# A helical minibinder against a group II intron maturase domain

The target is a group II intron maturase-specific domain-containing protein from Pontiella sulfatireligans, or possibly one domain of it. Its binding site is almost entirely helical and rich in aliphatic and aromatic side chains, from Val20 to Phe58, with charged residues such as Glu46, Arg54 and Lys61 alongside.

Target sequence: MASEGVKGRVPVKLGLLHNVVIQGLAPFSGWLNYFRVGLSKKLIQELNRWIIRRLRVFLWKQWKLPRTKVRNLKGLGISHNDALKLGNTRKGPWAVSDYMLMNFALPAQWFVKNHGLIRLR

The binder has 67 residues and three helices, and its starting sequence is: HDEEEEVTEEEVEELVELAKEVVRRAFPGYSPEEKEEIEELFVRIIKNLNKRKVRRHKAFLKILLAQ

In silico complex, binder last:
Amino acid sequence: MASEGVKGRVPVKLGLLHNVVIQGLAPFSGWLNYFRVGLSKKLIQELNRWIIRRLRVFLWKQWKLPRTKVRNLKGLGISHNDALKLGNTRKGPWAVSDYMLMNFALPAQWFVKNHGLIRLR
Amino acid sequence: HDEEEEVTEEEVEELVELAKEVVRRAFPGYSPEEKEEIEELFVRIIKNLNKRKVRRHKAFLKILLAQ
């Protein structure tokens, strides 16, 4: 059958650590929903965003080489030209983690669906 | 000492310190009072985690905080 999970395989090498560590947030989500009346929605969104950006940094650093970054970005649905520009950027990983192209390539939903992340609500 | 390594004061305190560092780095523009509120919530959540989850969260936060 066609492997339509076109994005899901790109960061496989990171999956072992990623899988174990990401699943550590599932209990947070459950507990936070129980006590969420104590946190503002703004703070929860900001923490979720920060966590996603840190995960993007982790992957970005693990890819290391521009050609690997370009290949993985294309596998995540980024056009060839945009992947070339982004994968060869001289900007640091933290700045890159907030780019619109990175929001598209590695959205929170990708981590939720592919690696078991449960977002804080 | 020969504690049973239950989910327990030492592991909990390690995770608490990591969580406080996350608050400091994730919310740099917030007041000390707001950060304390967030930290207190994390402490409450952490104290209700079982041993396996404490270990997972420690590993996760170490990765998040590495850079």

Every structure and effect described here is a model's prediction, plausible but untested by experiment. Each mutant is made from the running best and compared with it.

## 1. N48F

Asn48, in the binder's second helix, has no steady contact with the target. Replacing it with phenylalanine is predicted to be harmful, and the starting design remains the running best. The mutant cannot be placed reliably on the target, so no contacts are available to explain the result.

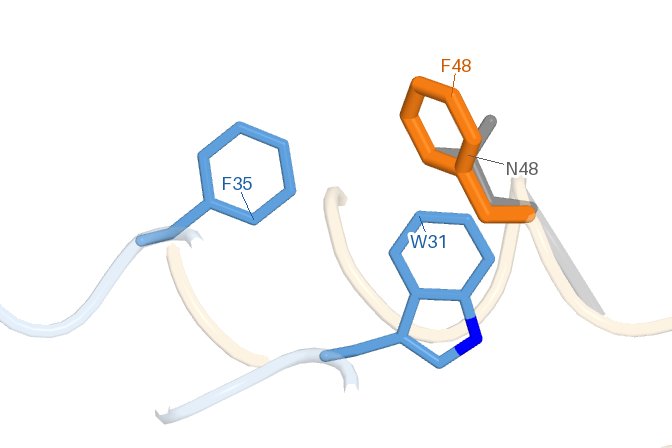
N48F overlaid on the earlier pose near target Trp31 and Phe35, with the old side chain gray, the new one orange and target residues blue. Only one of the repeated predictions is pictured each time, with dashes for its possible hydrogen bonds; the description keeps to bonds found in a majority of the models.

## 2. F42W, N48K, K53D and Q67G

In the binder, Phe42 grazes target Leu47, Asn48 has no steady partner, Lys53 rests on target Pro27, and the terminal Gln67 brushes target Arg54 and Lys61. The modelled interface improves greatly, and all four replacements are carried forward.

Trp42 packs against target Phe28 and Leu47, and Lys48 lies along target Trp31 and Phe35. Asp53 keeps the Pro27 contact, which binder Leu49 now shares, while Gly67 remains peripheral. The larger indole and the lysine's methylene chain plausibly cover more nonpolar surface, but no single replacement can be credited.

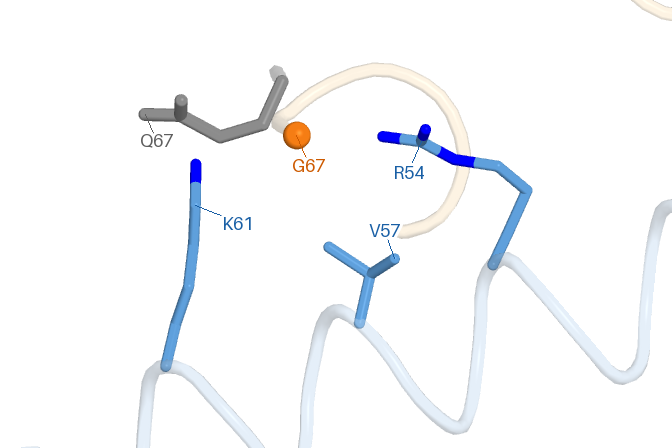
Q67G beside target Arg54, Val57 and Lys61.

## 3. R25Q

Arg25, in the binder's first helix, lies against target Trp50 and close to the like charge of target Arg54. Glutamine here is predicted to be helpful, and the mutant becomes the running best.

Gln25 keeps the packing and adds a backbone hydrogen bond with Trp50. A neutral amide probably suits this spot because it covers the ring without repelling the neighboring arginine.

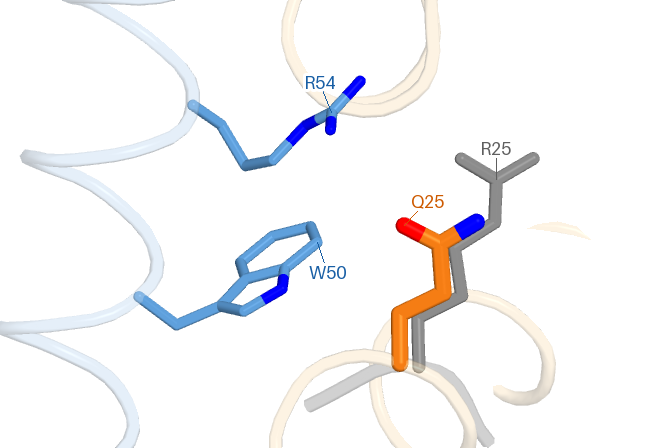
R25Q with target Trp50 and Arg54.

## 4. A26H, L49Q, D53Q and L64K

Binder Ala26 touches target Trp50, while Leu49 and Asp53 touch target Pro27. Binder Leu64 nestles among target Trp50, Ile51, Arg54 and Leu55, with a backbone hydrogen bond to the arginine. The modelled interface deteriorates severely, and the replacements are discarded.

No dependable pose emerges. Putting a charged lysine into Leu64's largely hydrophobic surroundings is a likely cause, although the other changes may contribute.

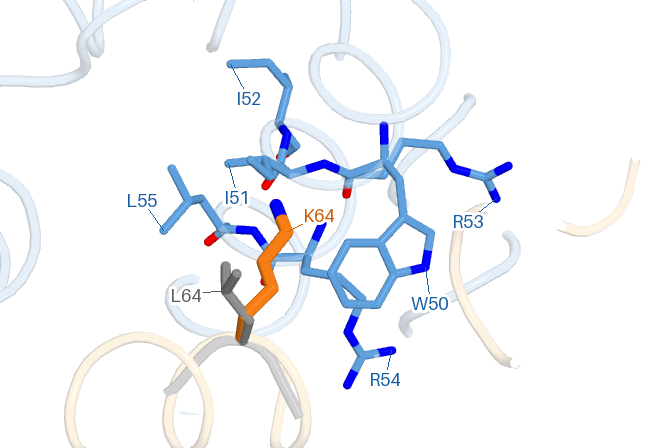
L64K overlaid on the earlier pose, near target Trp50, Ile51, Arg54 and Leu55.

## 5. Y30F, L49F, A59G and I63V

The binder's loop residues Tyr30 and Leu49 contact target Leu43 and Pro27, respectively. In its third helix, Ala59 skims target Val20 and Ile63 meets target Phe58. Together the replacements are predicted to be very harmful, and the running best stands.

Phe30 contacts target Leu43 and Glu46, and Phe49 contacts target Phe28 and Trp31. Gly59 and Val63 keep their predecessors' partners, but binder Leu64 loses target Ile51. Glycine and valine both favor helices less than the residues they replace, so a loosened third helix is one possible explanation. Phe30 also lacks a hydroxyl to offer Glu46.

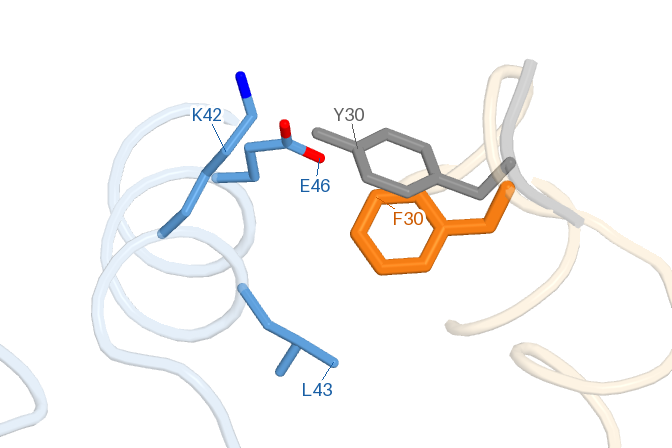
Y30F beside target Lys42, Leu43 and Glu46.

## 6. I45E and A66G

Ile45, in the binder's second helix, fits among target Phe28, Trp31, Leu32 and Phe35, whereas Ala66 hardly reaches target Arg54. This pair makes the modelled interface much worse and is dropped.

Glu45 abandons that cluster for target Tyr34, and Gly66 stays marginal. Binder Leu41 loses target Leu32 and Leu39, and Trp42 loses target Phe28, despite some new packing elsewhere. The cost of burying a carboxylate among nonpolar groups probably drives the disruption, though I45E is not tested alone.

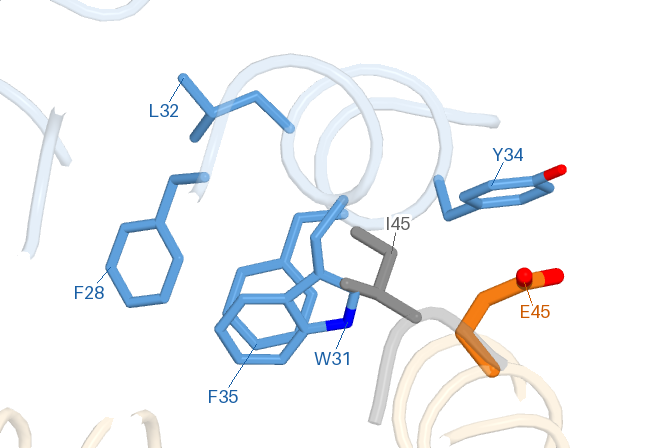
I45E with target Phe28, Trp31, Leu32, Tyr34 and Phe35.

## 7. E34K and L49F

Glu34, in the binder's second helix, has no regular partner, and Leu49 rests on target Pro27. The modelled interface improves, and both replacements join the running best.

Lys34 reaches target Leu43, and Phe49 spreads across target Pro27, Phe28 and Trp31, although binder Glu37 loses target Leu39. An aromatic ring seems well matched to this ring-rich patch, but its share of the gain is unknown. The same L49F appears in mutant 5, which suggests that its companions there cause that decline.

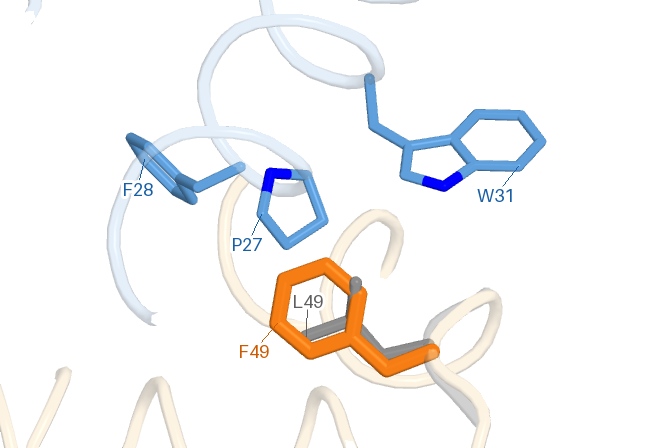
L49F with target Pro27, Phe28 and Trp31.

## 8. R44K

Binder Arg44, in the second helix, leans on target Phe35. Lysine is predicted to be harmless but brings no advantage, so arginine stays. Lys44 makes the same contact, suggesting that either long, basic side chain can serve.

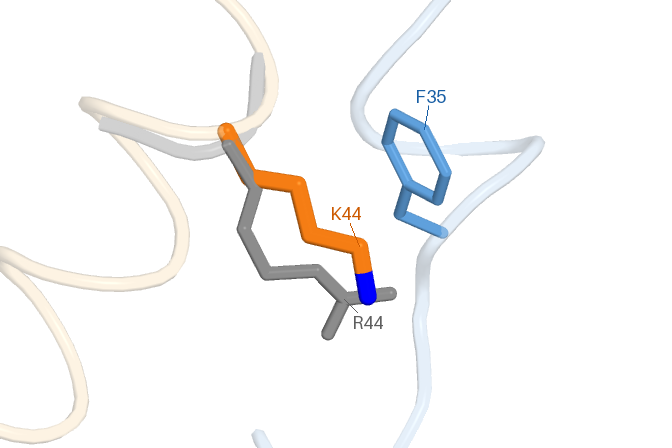
R44K beside target Phe35.

## 9. F60L

Phe60, in the binder's third helix, covers target Val21, Gly24 and Leu25. With leucine the modelled interface deteriorates, and phenylalanine is retained.

Leu60 has the same partners, but other contacts rearrange. Binder Phe27 and Leu41 gain some packing, while Gln25 loses its hydrogen bond, Arg44 leaves target Phe35 and Phe49 leaves target Pro27. A broad, flat ring probably fills the space over the target's glycine better than a branched chain does.

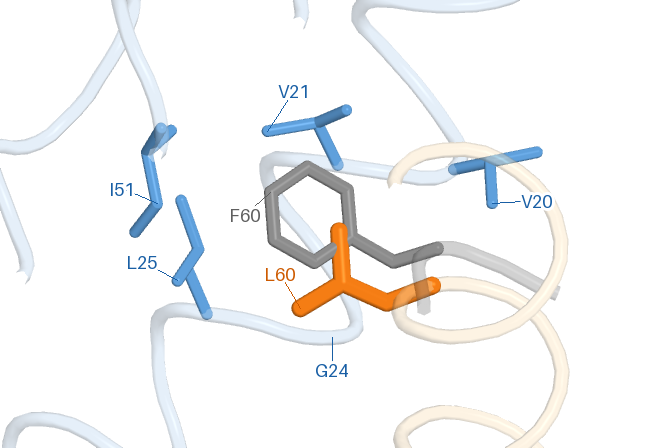
F60L with target Val21, Gly24 and Leu25.

## 10. F60H

Histidine now takes the place of binder Phe60, the ring over target Val21, Gly24 and Leu25. The replacement is predicted to be harmful and is not adopted.

His60 hydrogen-bonds to the backbone of target Val20 and packs against Val20 and Gly24, giving up Val21 and Leu25. The binder shifts, and its Tyr30 loses a hydrogen bond to target Glu46. Taken with F60L, this suggests that the position needs both size and hydrophobicity, for which a new hydrogen bond does not compensate.

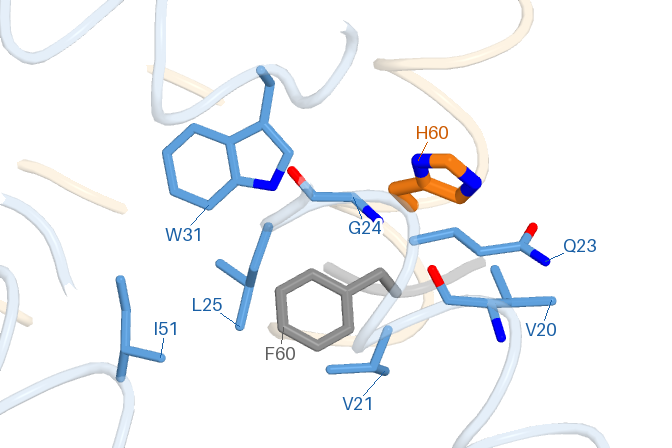
F60H near target Val20, Val21, Gly24 and Leu25.

## 11. K48F and G67Q

Binder Lys48 lies along target Trp31 and Phe35, and Gly67 sits loosely by target Arg54, Val57, Phe58 and Lys61. The modelled interface is essentially unchanged, so the running best stays.

Phe48 keeps the lysine's partners. Backbone hydrogen bonds form between binder Gln67 and target Lys61, and between binder Ala66 and target Arg54. Phenylalanine at 48 is harmful in mutant 1 but appears tolerated here, so its effect probably depends on the surrounding sequence.

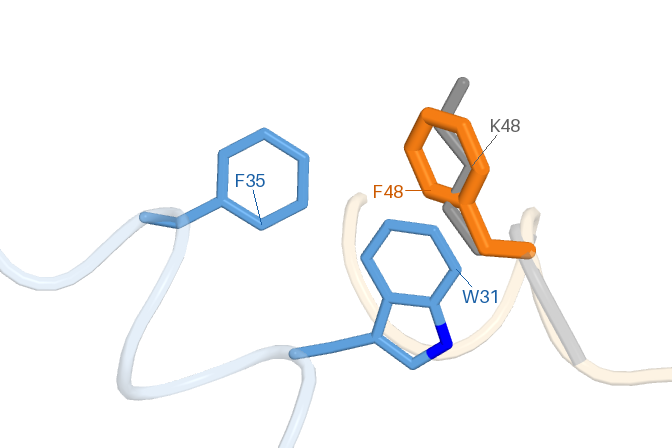
K48F with target Trp31 and Phe35.

## 12. G67A

The binder's terminal Gly67 makes only glancing contact around target Arg54 and Lys61. Alanine is predicted to be harmless, with no gain that would displace the running best. Ala67 forms a backbone hydrogen bond with Lys61, but such a bond at an exposed chain end probably adds little.

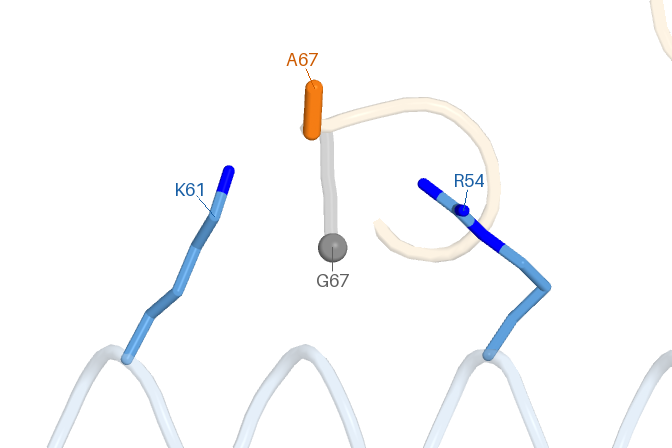
G67A near target Arg54 and Lys61, with the old binder overlaid on the new pose.

## 13. A26V, I45F, A59W and A66Y

Binder Ala26 touches target Trp50, and Ile45 occupies the cluster of target Phe28, Trp31, Leu32 and Phe35. Ala59 skims target Val20, and Ala66 has a backbone hydrogen bond with target Lys61. Enlarging all four causes a steep deterioration in the modelled interface, and none is kept.

Val26 adds target Glu46 and Leu47, and Trp59 packs on target Asn19 and Val20, but Tyr66 loses the hydrogen bond. Phe45 contacts only target Trp31 and Tyr34, while binder Phe27 and Trp42 both lose target Leu47. The added bulk seems to displace existing packing. Like glutamate, phenylalanine at 45 ends up against Tyr34, hinting that the cluster selects for shape as well as hydrophobicity.

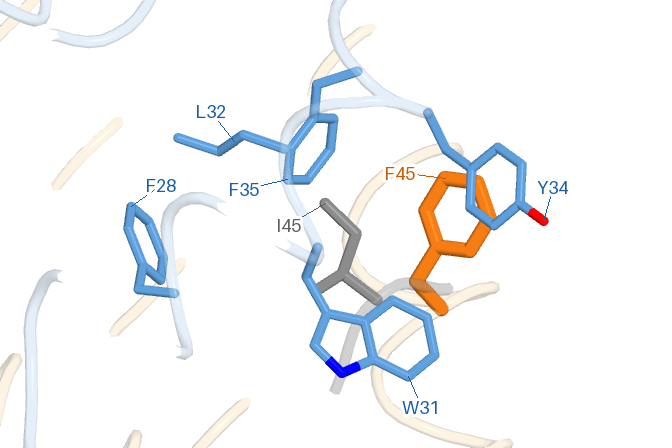
I45F with target Phe28, Trp31, Leu32, Tyr34 and Phe35.

## 14. F27R and D53M

Phe27, in the binder's first loop, packs against target Leu43 and Leu47, and Asp53 touches target Pro27. These replacements are predicted to do considerable harm, leaving the running best in place.

Arg27 leaves the leucines for target Glu46 and comes close to the positive charge of target Lys42. Met53 finds no steady partner, and binder Tyr30 loses its hydrogen bond to Glu46. Lost hydrophobic cover and charge repulsion are plausible causes, though the methionine may share the blame.

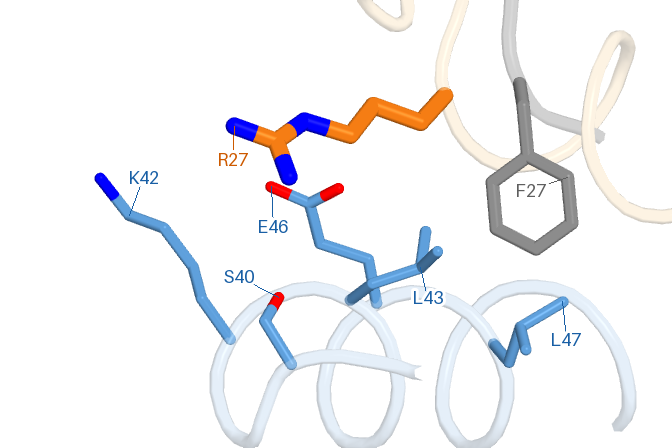
F27R near target Lys42, Leu43, Glu46 and Leu47.

## 15. A26G, F27Q, F60Y and L64E

Binder Ala26 contacts target Trp50, Phe27 the target's Leu43 and Leu47, and Phe60 the patch around target Gly24. Leu64 sits among target Trp50, Ile51, Arg54 and Leu55. The modelled interface deteriorates sharply, and the mutant is set aside.

The model finds no trustworthy placement. Several hydrophobic contacts are probably weakened at once. As in mutant 4, position 64 carries a charge, now of the opposite sign, but neither mutant isolates it.

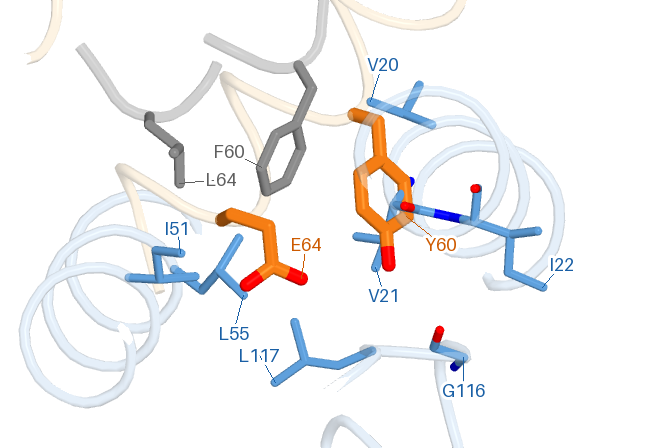
F60Y and L64E overlaid on the earlier pose, near target Val20, Val21, Ile51 and Leu55.

## 16. W42F, R44M, K48Y and A59F

In the binder, Trp42 spans target Phe28 and Leu47, Arg44 leans on target Phe35, Lys48 lies on target Trp31 and Phe35, and Ala59 grazes target Val20. The combination is predicted to be strongly harmful and is not carried forward.

Phe42 retains only Phe28, Tyr48 keeps the lysine's partners, and neither Met44 nor Phe59 holds a steady contact. Binder Leu41 also loses Phe35, and Phe49 loses target Pro27. The result is consistent with tryptophan's longer reach being useful at 42, without proving it.

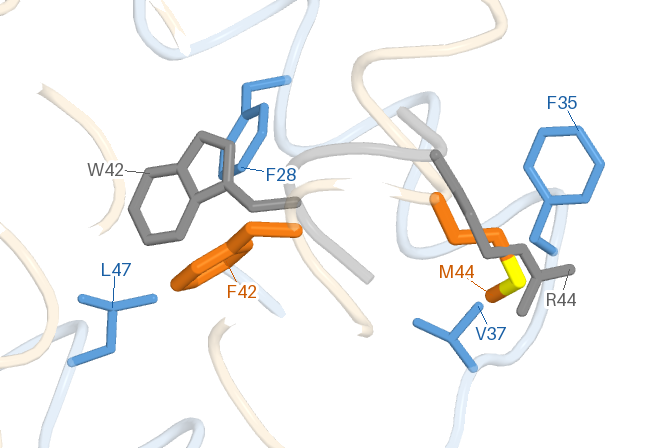
W42F and R44M with target Phe28, Phe35 and Leu47.

## 17. I38T

Ile38, in the binder's second helix, packs against target Leu43. On its replacement by threonine the modelled interface deteriorates, so isoleucine stays.

Thr38 only brushes target Leu39 and Leu43, and a new contact between binder Phe27 and target Glu46 does not offset this. Threonine keeps the branching but is shorter and more polar, which probably leaves the leucine poorly covered.

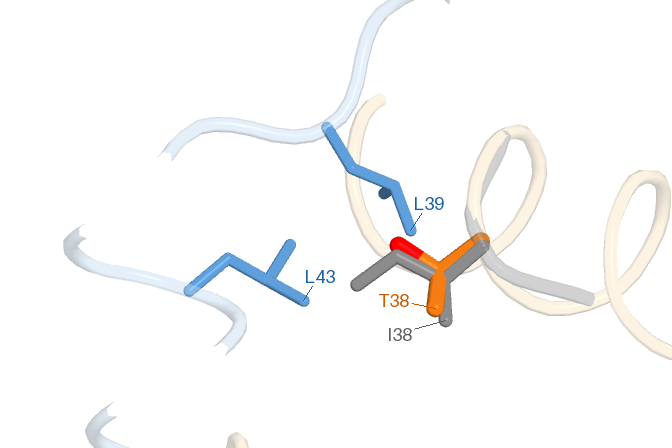
I38T beside target Leu39 and Leu43.

## What the target asks of a binder

The best design overall is mutant 7, carrying R25Q, E34K, F42W, N48K, L49F, K53D and Q67G. Its modelled interface is confidently placed and far better than that of the starting design.

Final sequence: HDEEEEVTEEEVEELVELAKEVVRQAFPGYSPEKKEEIEELWVRIIKKFNKRDVRRHKAFLKILLAG

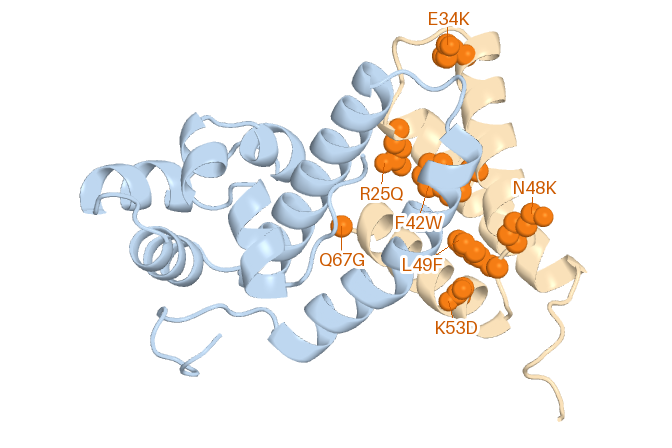
The final complex, with the target pale blue, the binder pale orange and side chains that differ from the start as orange spheres.

The predictions favor a closely fitted hydrophobic face. The binder's second helix and following loop supply Leu41, Trp42, Ile45 and Phe49 to the target surface from Pro27 to Phe35. Binder Phe27 and Ile38 cover target Leu43, with Tyr30 hydrogen-bonding to target Glu46. The third helix places Phe60 over target Gly24 and Leu64 against target Trp50, Ile51 and Leu55.

Single replacements give the firmest guidance, favoring a large nonpolar ring at binder position 60, isoleucine over threonine at 38, and neutral glutamine at 25 near target Arg54. Combined replacements suggest aromatic rings at 42 and 49 and aliphatic side chains at 45 and 64. Position 44 accepts arginine or lysine, and 67 glycine or alanine.

The predictions disfavor charges at binder positions 27, 45 and 64, positive groups beside the target's basic residues, and indiscriminate bulk that displaces packing already in place.